# Designing a minibinder for serine acetyltransferase

The target is a bacterial serine acetyltransferase.

Target sequence: MRSVFERIREDFETHERDAWRQGFWALVVYRFGVWRYGVRSRWVRKPLSFVYRISRLAVQVLTGIDLPCEARIGRRLRIDHFGSLIVSGDTVIGDDCVLRHGVTLGLRHTGVRGAPRLGDRVDVGAGAKILGPVRIGDDVAIGANAVVLCDVPDRSIAVGVPAAVKPRKERS

Starting binder sequence: GDDDDDDIDEEDLKAFEKFLQSDVFKEIIKFYIKVVNLFAGNGAGDISLEELKKLLKKFLKGFKMAVEYVEKN

Predicted complex (target, then binder):
Amino acid sequence: MRSVFERIREDFETHERDAWRQGFWALVVYRFGVWRYGVRSRWVRKPLSFVYRISRLAVQVLTGIDLPCEARIGRRLRIDHFGSLIVSGDTVIGDDCVLRHGVTLGLRHTGVRGAPRLGDRVDVGAGAKILGPVRIGDDVAIGANAVVLCDVPDRSIAVGVPAAVKPRKERS
Amino acid sequence: GDDDDDDIDEEDLKAFEKFLQSDVFKEIIKFYIKVVNLFAGNGAGDISLEELKKLLKKFLKGFKMAVEYVEKN
């Protein structure tokens, strides 16, 4: 787990080396939460888990961002945040993704397992809802306020309520 | 003691006691005191962006110390 601080350094760079970015704070606490799960001694792990729970609550209260350590979040996640961001504990997010305010990555139904799985370089517009066990491919753009309830192939755009999937134009 | 369960509990208690005396635990306590002072003592509306930045730096310092402690123990 020596790489945890390399991931945090990448998070800092991804947020333009600006410690004022609330997304960076949320990611630091998230990565601490993931790291402390691997601590073998329960007597050391339990105080660290308490630190994690309090810190996660503080981040949620101060920023509106909730990134549970049970989610699997890749490298260089960018959080452009001016409001709430909710991520379910079963969610998988690949590398180089962007999440904005008002986004929900969650379950479709209470008690039904299955959270979204996002690939790499997914750009999620403000207010979008990606719900249930859907697979979002690489290089996908999700429109603002879209409600995504189906799989989205690589290099696609999903817009609307419910979202419709269209091929993405070449990005440069 | 004569209780076989004491061996497992005693080792866990020794590990916990060692942790309580560590610089990591002291840093955890300092962090909590700072958080309490920032939120309760002066009102939540008094927390500046500079104070939040200092809190992040302290969190990261404690995090590094915790990683080093776990690797050594």

All structures and binding outcomes here are computed predictions, and none has been measured.

## 1. E50→Q and L56→I

In the binder's third helix, E50 grazes target W20, and L56 lies against target F24, W25 and V28. Is this mutant better than, worse than or equivalent to its parent, the best design so far?

Result: Equivalent in predicted binding, so the parent stays. Q50 leaves the target and I56 loses V28, but new contacts elsewhere may compensate.

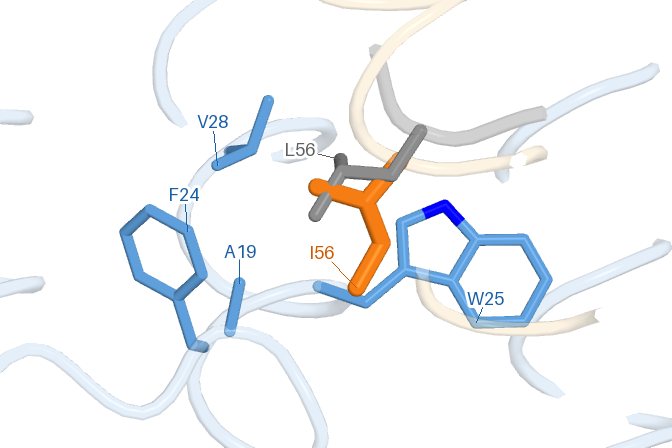
L56→I near target F24, W25 and V28, with the old side chain gray, the new one orange and the target's residues blue. Throughout, dashed lines are the polar contacts of just the one model drawn; only those that persist from model to model count as bonds in the text.

## 2. I28→F and Y32→L

In helix 2, I28 touches target V51, and Y32 meets target F50 and I54. Does this mutant enhance binding?

Result: Yes, predicted binding is enhanced, and both mutations are carried forward. F28 reaches target F32 and L48 as well as V51, while L32 keeps tyrosine's partners. The added ring plausibly fills more of this nonpolar patch, though either mutation could be responsible.

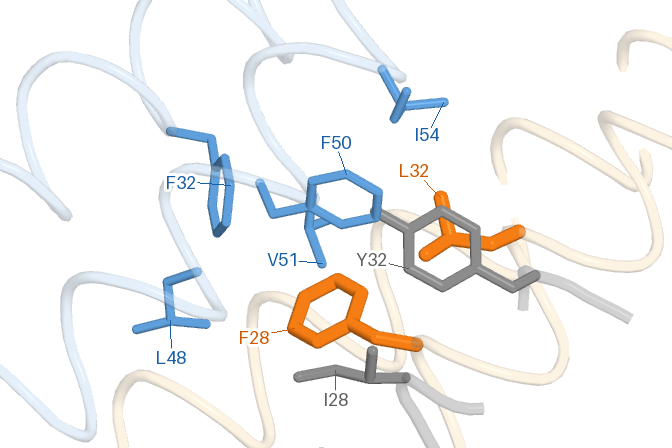
I28→F and Y32→L among target F32, L48, F50, V51 and I54.

## 3. K64→W and V70→L

In helix 3, K64 brushes target F5, and V70 rests against target W35 and V39. Would this mutant hurt the binder's grip?

Result: Yes, the predicted grip is far weaker. The binder cannot be placed reliably, so crowding by the larger side chains is only a guess.

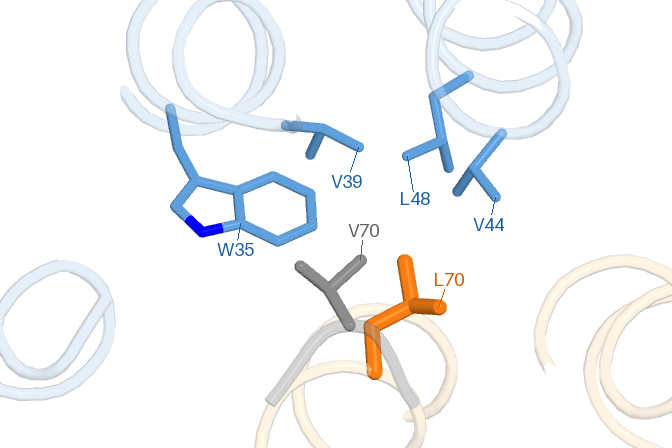
V70→L near target W35 and V39.

## 4. L55→Y and K57→Y

In helix 3, L55 touches target W25, and K57 touches target W20. Can I order this mutant without worrying about losing binding?

Result: No, binding is predicted to drop. Neither tyrosine holds a contact, and binder D12 loses a salt bridge to target R42. Rigid rings may fit beside these tryptophans less easily than the original side chains.

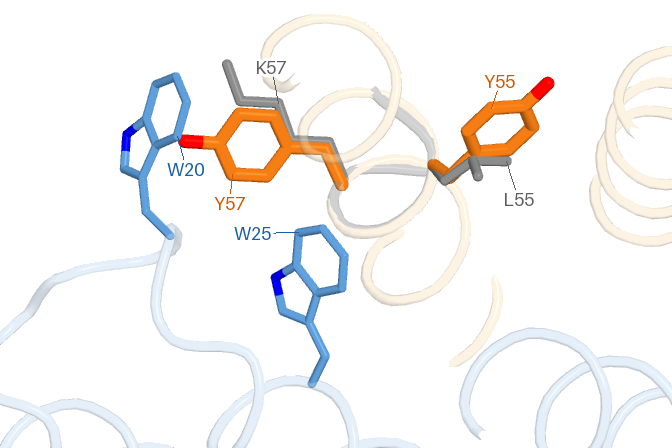
L55→Y and K57→Y near target W20 and W25.

## 5. F31→Q and F39→Y

In helix 2, F31 sits against target S55, and F39 covers target A58, V61 and L62. What does this mutant do to the strength of the complex?

Result: It greatly weakens the modelled complex. Q31 disengages and Y39 keeps only V61. Losing the ring at 31, or bringing a hydroxyl to a nonpolar patch at 39, could explain it.

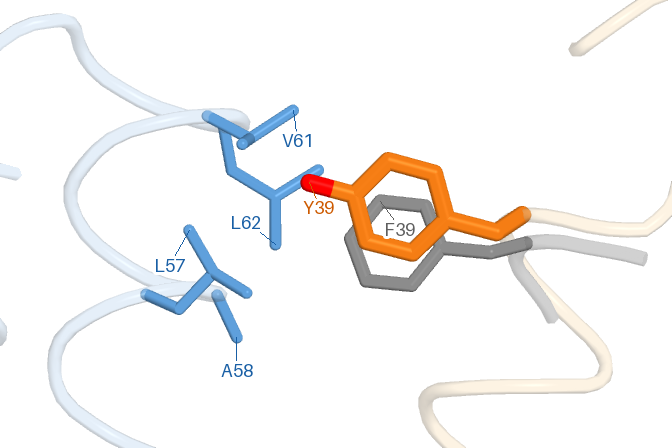
F39→Y beside target A58, V61 and L62.

## 6. F19→S, K64→W and V67→F

F19 in helix 1 contacts target V44, P47 and L48. In helix 3, K64 skims target F5, and V67 meets target F5 and W35. Is this mutant better, worse or equivalent?

Result: A far worse predicted binder, with no dependable placement. Serine gives up a large nonpolar surface. K64→W also appears in mutant 3, making it a suspect, but it is never tested alone.

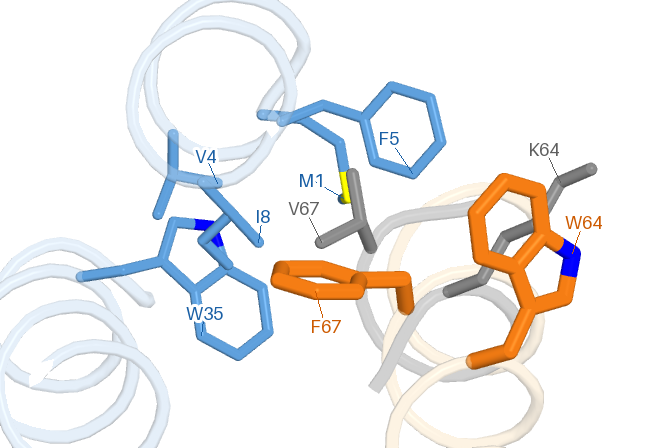
V67→F and K64→W near target F5 and W35.

## 7. L49→K, K53→M and L56→M

In helix 3, L49 and K53 touch target W20, while L56 contacts target A19, W20, F24, W25 and V28. Is binding enhanced in this mutant?

Result: Yes, predicted binding improves, and all three mutations join the parent. K49 keeps W20, M53 adds A19, and M56 now lies between W25 and V59. Binder K57 and L60 gain W25 as L52 and L55 lose it. Flexible methionines may let the helix settle better around the tryptophans.

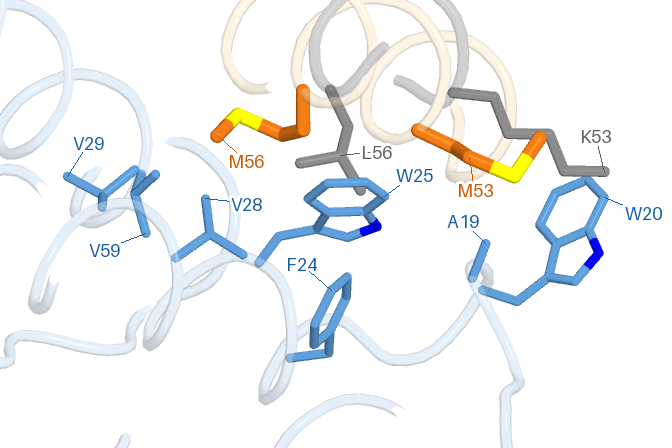
K53→M and L56→M near target A19, W20, W25 and V59.

## 8. D4→W, F19→L and A66→M

D4 lies in a loop, clear of the target. F19 contacts target V44 and P47, and A66 in helix 3 faces target W35. Would this mutant hurt the grip?

Result: Yes, predicted binding is much weaker, and no trustworthy arrangement emerges. Leucine may cover too little, or methionine may overfill alanine's space, but no contacts are available to decide.

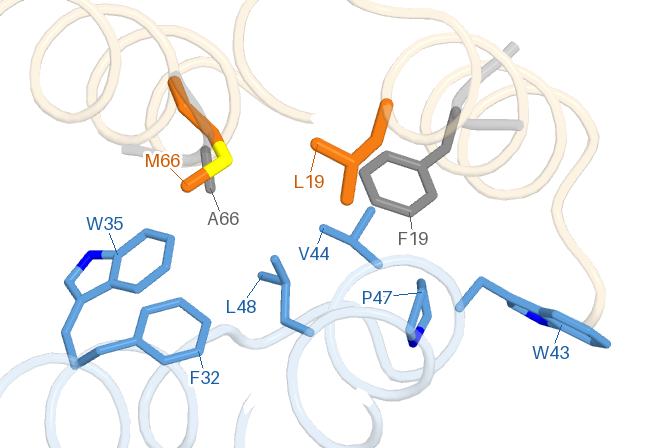
F19→L and A66→M near target W35, V44 and P47.

## 9. K34→L and K57→M

K34 in helix 2 has no lasting target partner, while K57 leans on target W25. Can I order this mutant without losing binding?

Result: Yes, predicted binding holds about steady, and the parent stays. L34 remains unengaged and M57 keeps W25, suggesting that lysine's carbon chain matters more here than its charge.

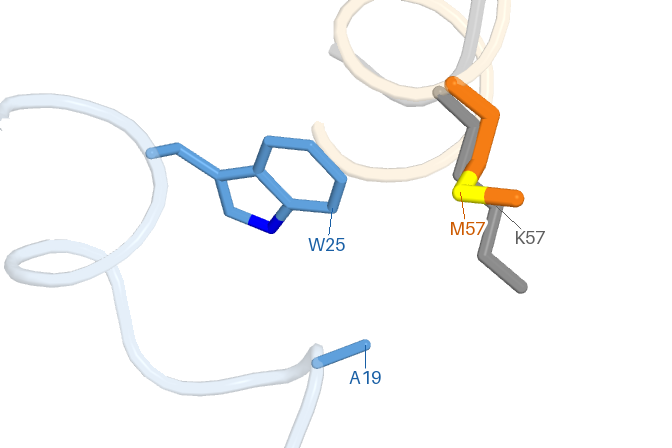
K57→M beside target A19 and W25.

## 10. D12→F and K57→W

D12 in helix 1 touches target W43, and K57 touches target W25. What does this mutant do to the complex?

Result: It weakens the predicted complex. F12 keeps W43 and W57 adds target A19, but binder I8 and E50 lose their contacts with target W43 and W20. The bulky rings may displace their neighbours.

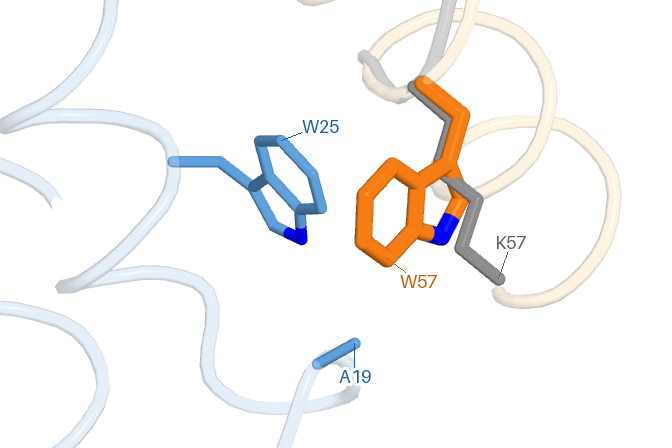
K57→W beside target A19 and W25.

## 11. D7→Y, F19→D and K57→Y

D7 in the opening loop grazes target R42, F19 contacts target V44 and P47, and K57 meets target W25. Is this mutant better, worse or equivalent?

Result: Far worse in predicted binding. Neither tyrosine engages, D19 only skims target W43 and V44, and binder F16 loses W43. A carboxylate probably suits this greasy patch poorly, though the other mutations may contribute.

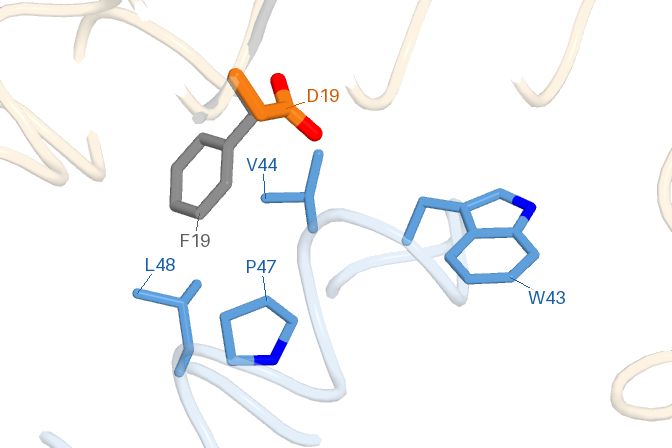
F19→D near target W43, V44 and P47.

## 12. K49→Q and K64→H

In helix 3, K49 rests on target W20 and K64 on target F5. Does this mutant enhance binding?

Result: No, predicted binding is essentially unaltered, and the parent stays. Both replacements keep their partners, so neither position seems to need lysine's charge.

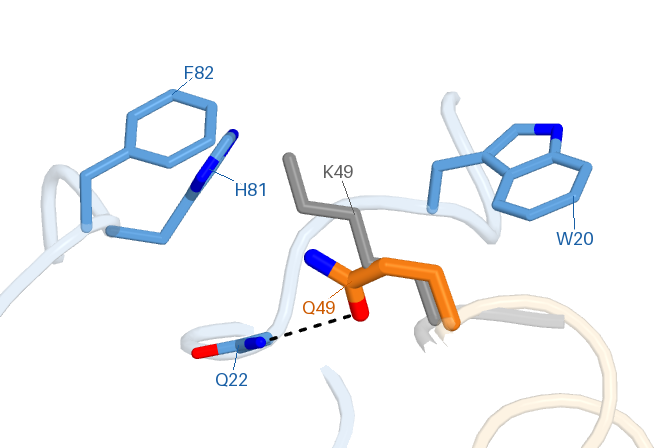
K49→Q near target W20 and Q22.

## 13. F28→W and L52→M

F28 nestles among target F32, L48 and V51, while L52 in helix 3 meets target Q22 and L62. Would this mutant hurt the grip?

Result: No, binding is expected to hold steady, and the parent is retained. W28 keeps the same partners and M52 adds target T63, but binder F31 loses target S55. The extra size seems tolerated without paying off.

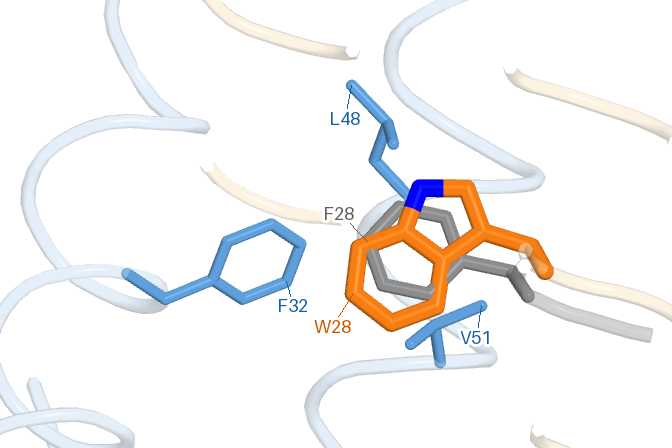
F28→W among target F32, L48 and V51.

## 14. F31→E, F39→A and F63→K

F31 touches target S55, and F39 covers target A58, V61 and L62. F63 in helix 3 is surrounded by target V4, F5, I8, R31, F32 and W35. Can I order this mutant without losing binding?

Result: No, predicted binding falls sharply, and the binder's position becomes uncertain. Removing three rings and introducing two charges probably dismantles much of the nonpolar interface.

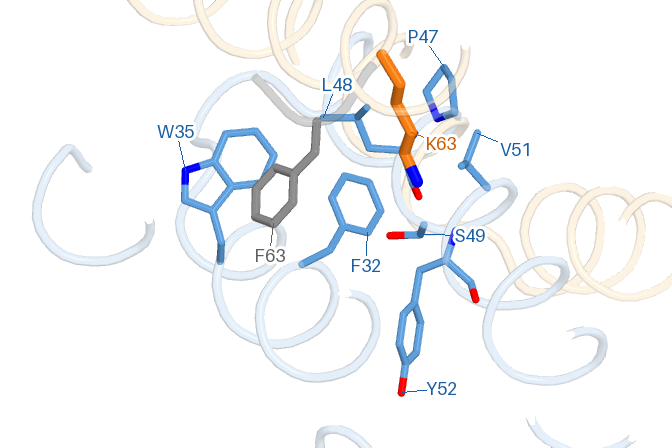
F63→K, overlaid on the parent's pose, near target F32, W35 and V51.

## 15. I47→Q and M56→K

I47, in the loop before helix 3, touches target L62, and M56 spans target W25 and V59. What does this mutant do to the complex?

Result: It weakens predicted binding. Q47 disengages, K56 keeps only W25, and binder E50 and K57 lose their tryptophan contacts. Polar ends are probably poor partners for the target's leucine and valine.

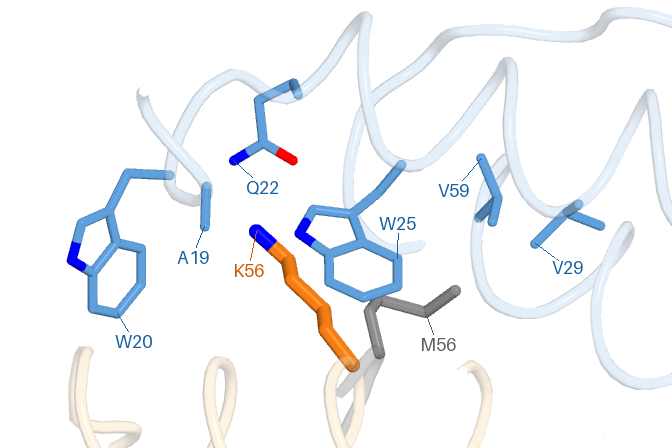
M56→K near target W25 and V59.

## 16. E50→W and E71→F

In helix 3, E50 lies against target W20, and E71 brushes target M1 and R2. Is this mutant better, worse or equivalent?

Result: A much worse predicted binder, with no reliable bound position. The parent's modest contacts at these sites do not explain so large a loss.

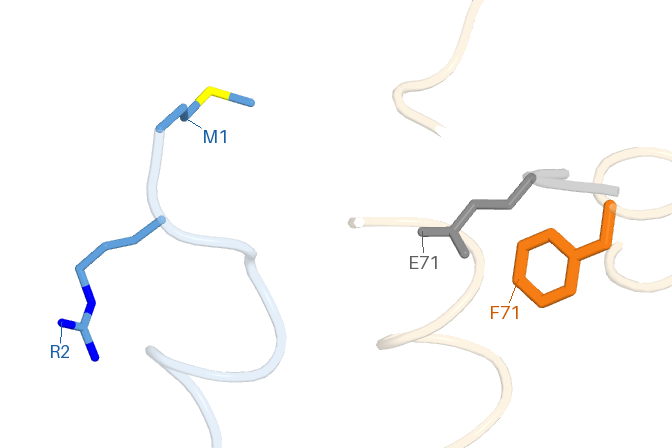
E71→F near target M1 and R2.

## 17. I8→F and L52→P

I8 in the opening loop touches target W43, and L52 meets target Q22 and L62. Is binding enhanced in this mutant?

Result: No, predicted binding is diminished. F8 keeps W43, but P52 disengages and binder I47 loses L62. Proline lacks a backbone hydrogen-bond donor and may distort helix 3.

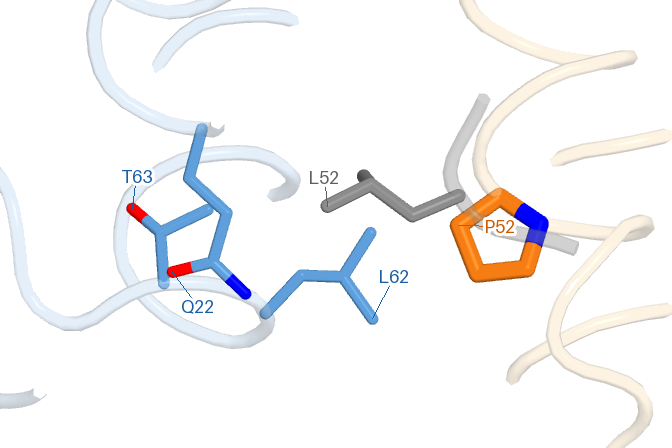
L52→P near target Q22, L62 and T63.

## 18. D12→E and F31→Y

D12 touches target W43, and F31 sits against target S55. Would this mutant hurt the grip?

Result: No, the predicted grip improves, and both mutations are kept. E12 forms a salt bridge with target R42 and a hydrogen bond to W43, although binder I8 loses W43. Y31 contacts target V51 and hydrogen-bonds to S55. Glutamate's longer reach and tyrosine's hydroxyl both plausibly help, but their effects are not separated.

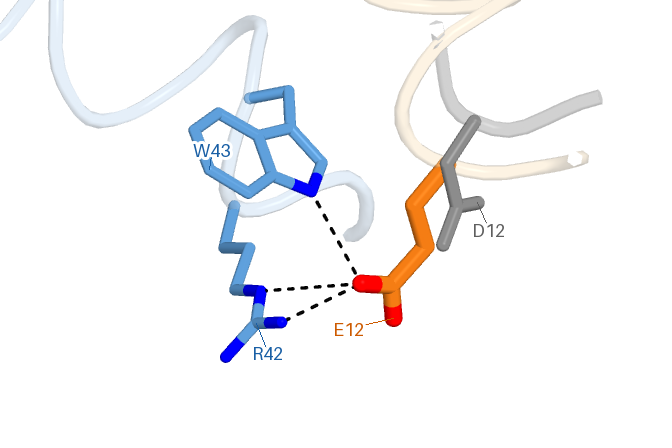
D12→E beside target R42 and W43.

## What does this target want from a binder?

Mutant 18 is the best design overall, with a confidently modelled interface and far better predicted binding than the start. It carries D12→E, I28→F, F31→Y, Y32→L, L49→K, K53→M and L56→M.

Final binder sequence: GDDDDDDIDEEELKAFEKFLQSDVFKEFIKYLIKVVNLFAGNGAGDISKEELMKLMKKFLKGFKMAVEYVEKN

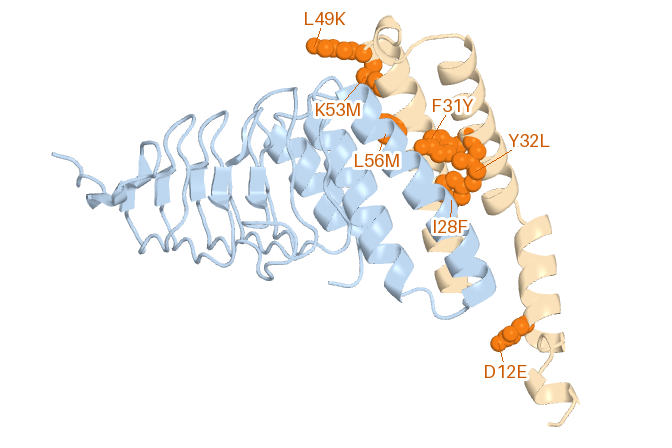
The final complex, with the target pale blue, the binder pale orange and the side chains that differ from the start as orange spheres.

The predictions favor a broad nonpolar face across three helices. In helix 1, binder F16 and F19 cover target W43, V44 and P47. In helix 2, an aromatic ring at 28 meets target F32, L48 and V51, L32 meets target F50 and I54, and F39 joins loop residue I47 at target L62. In helix 3, F59 and F63 both contact target F32 and its surroundings, while the smaller A66, V67 and V70 line target W35.

Around target W20 and W25, the predictions favor flexible side chains: methionine at binder positions 53 and 56, and lysine or methionine at 57. Polar groups are favored where they find partners, as E12 does with target R42 and W43, and Y31 with target S55.

The predictions argue against replacing F19, putting polar groups at 39, 47, 56 or 63, placing proline at 52, and adding large rings at 50, 55, 57 or 64. Every mutant combines several mutations, so these position-by-position preferences remain inferences.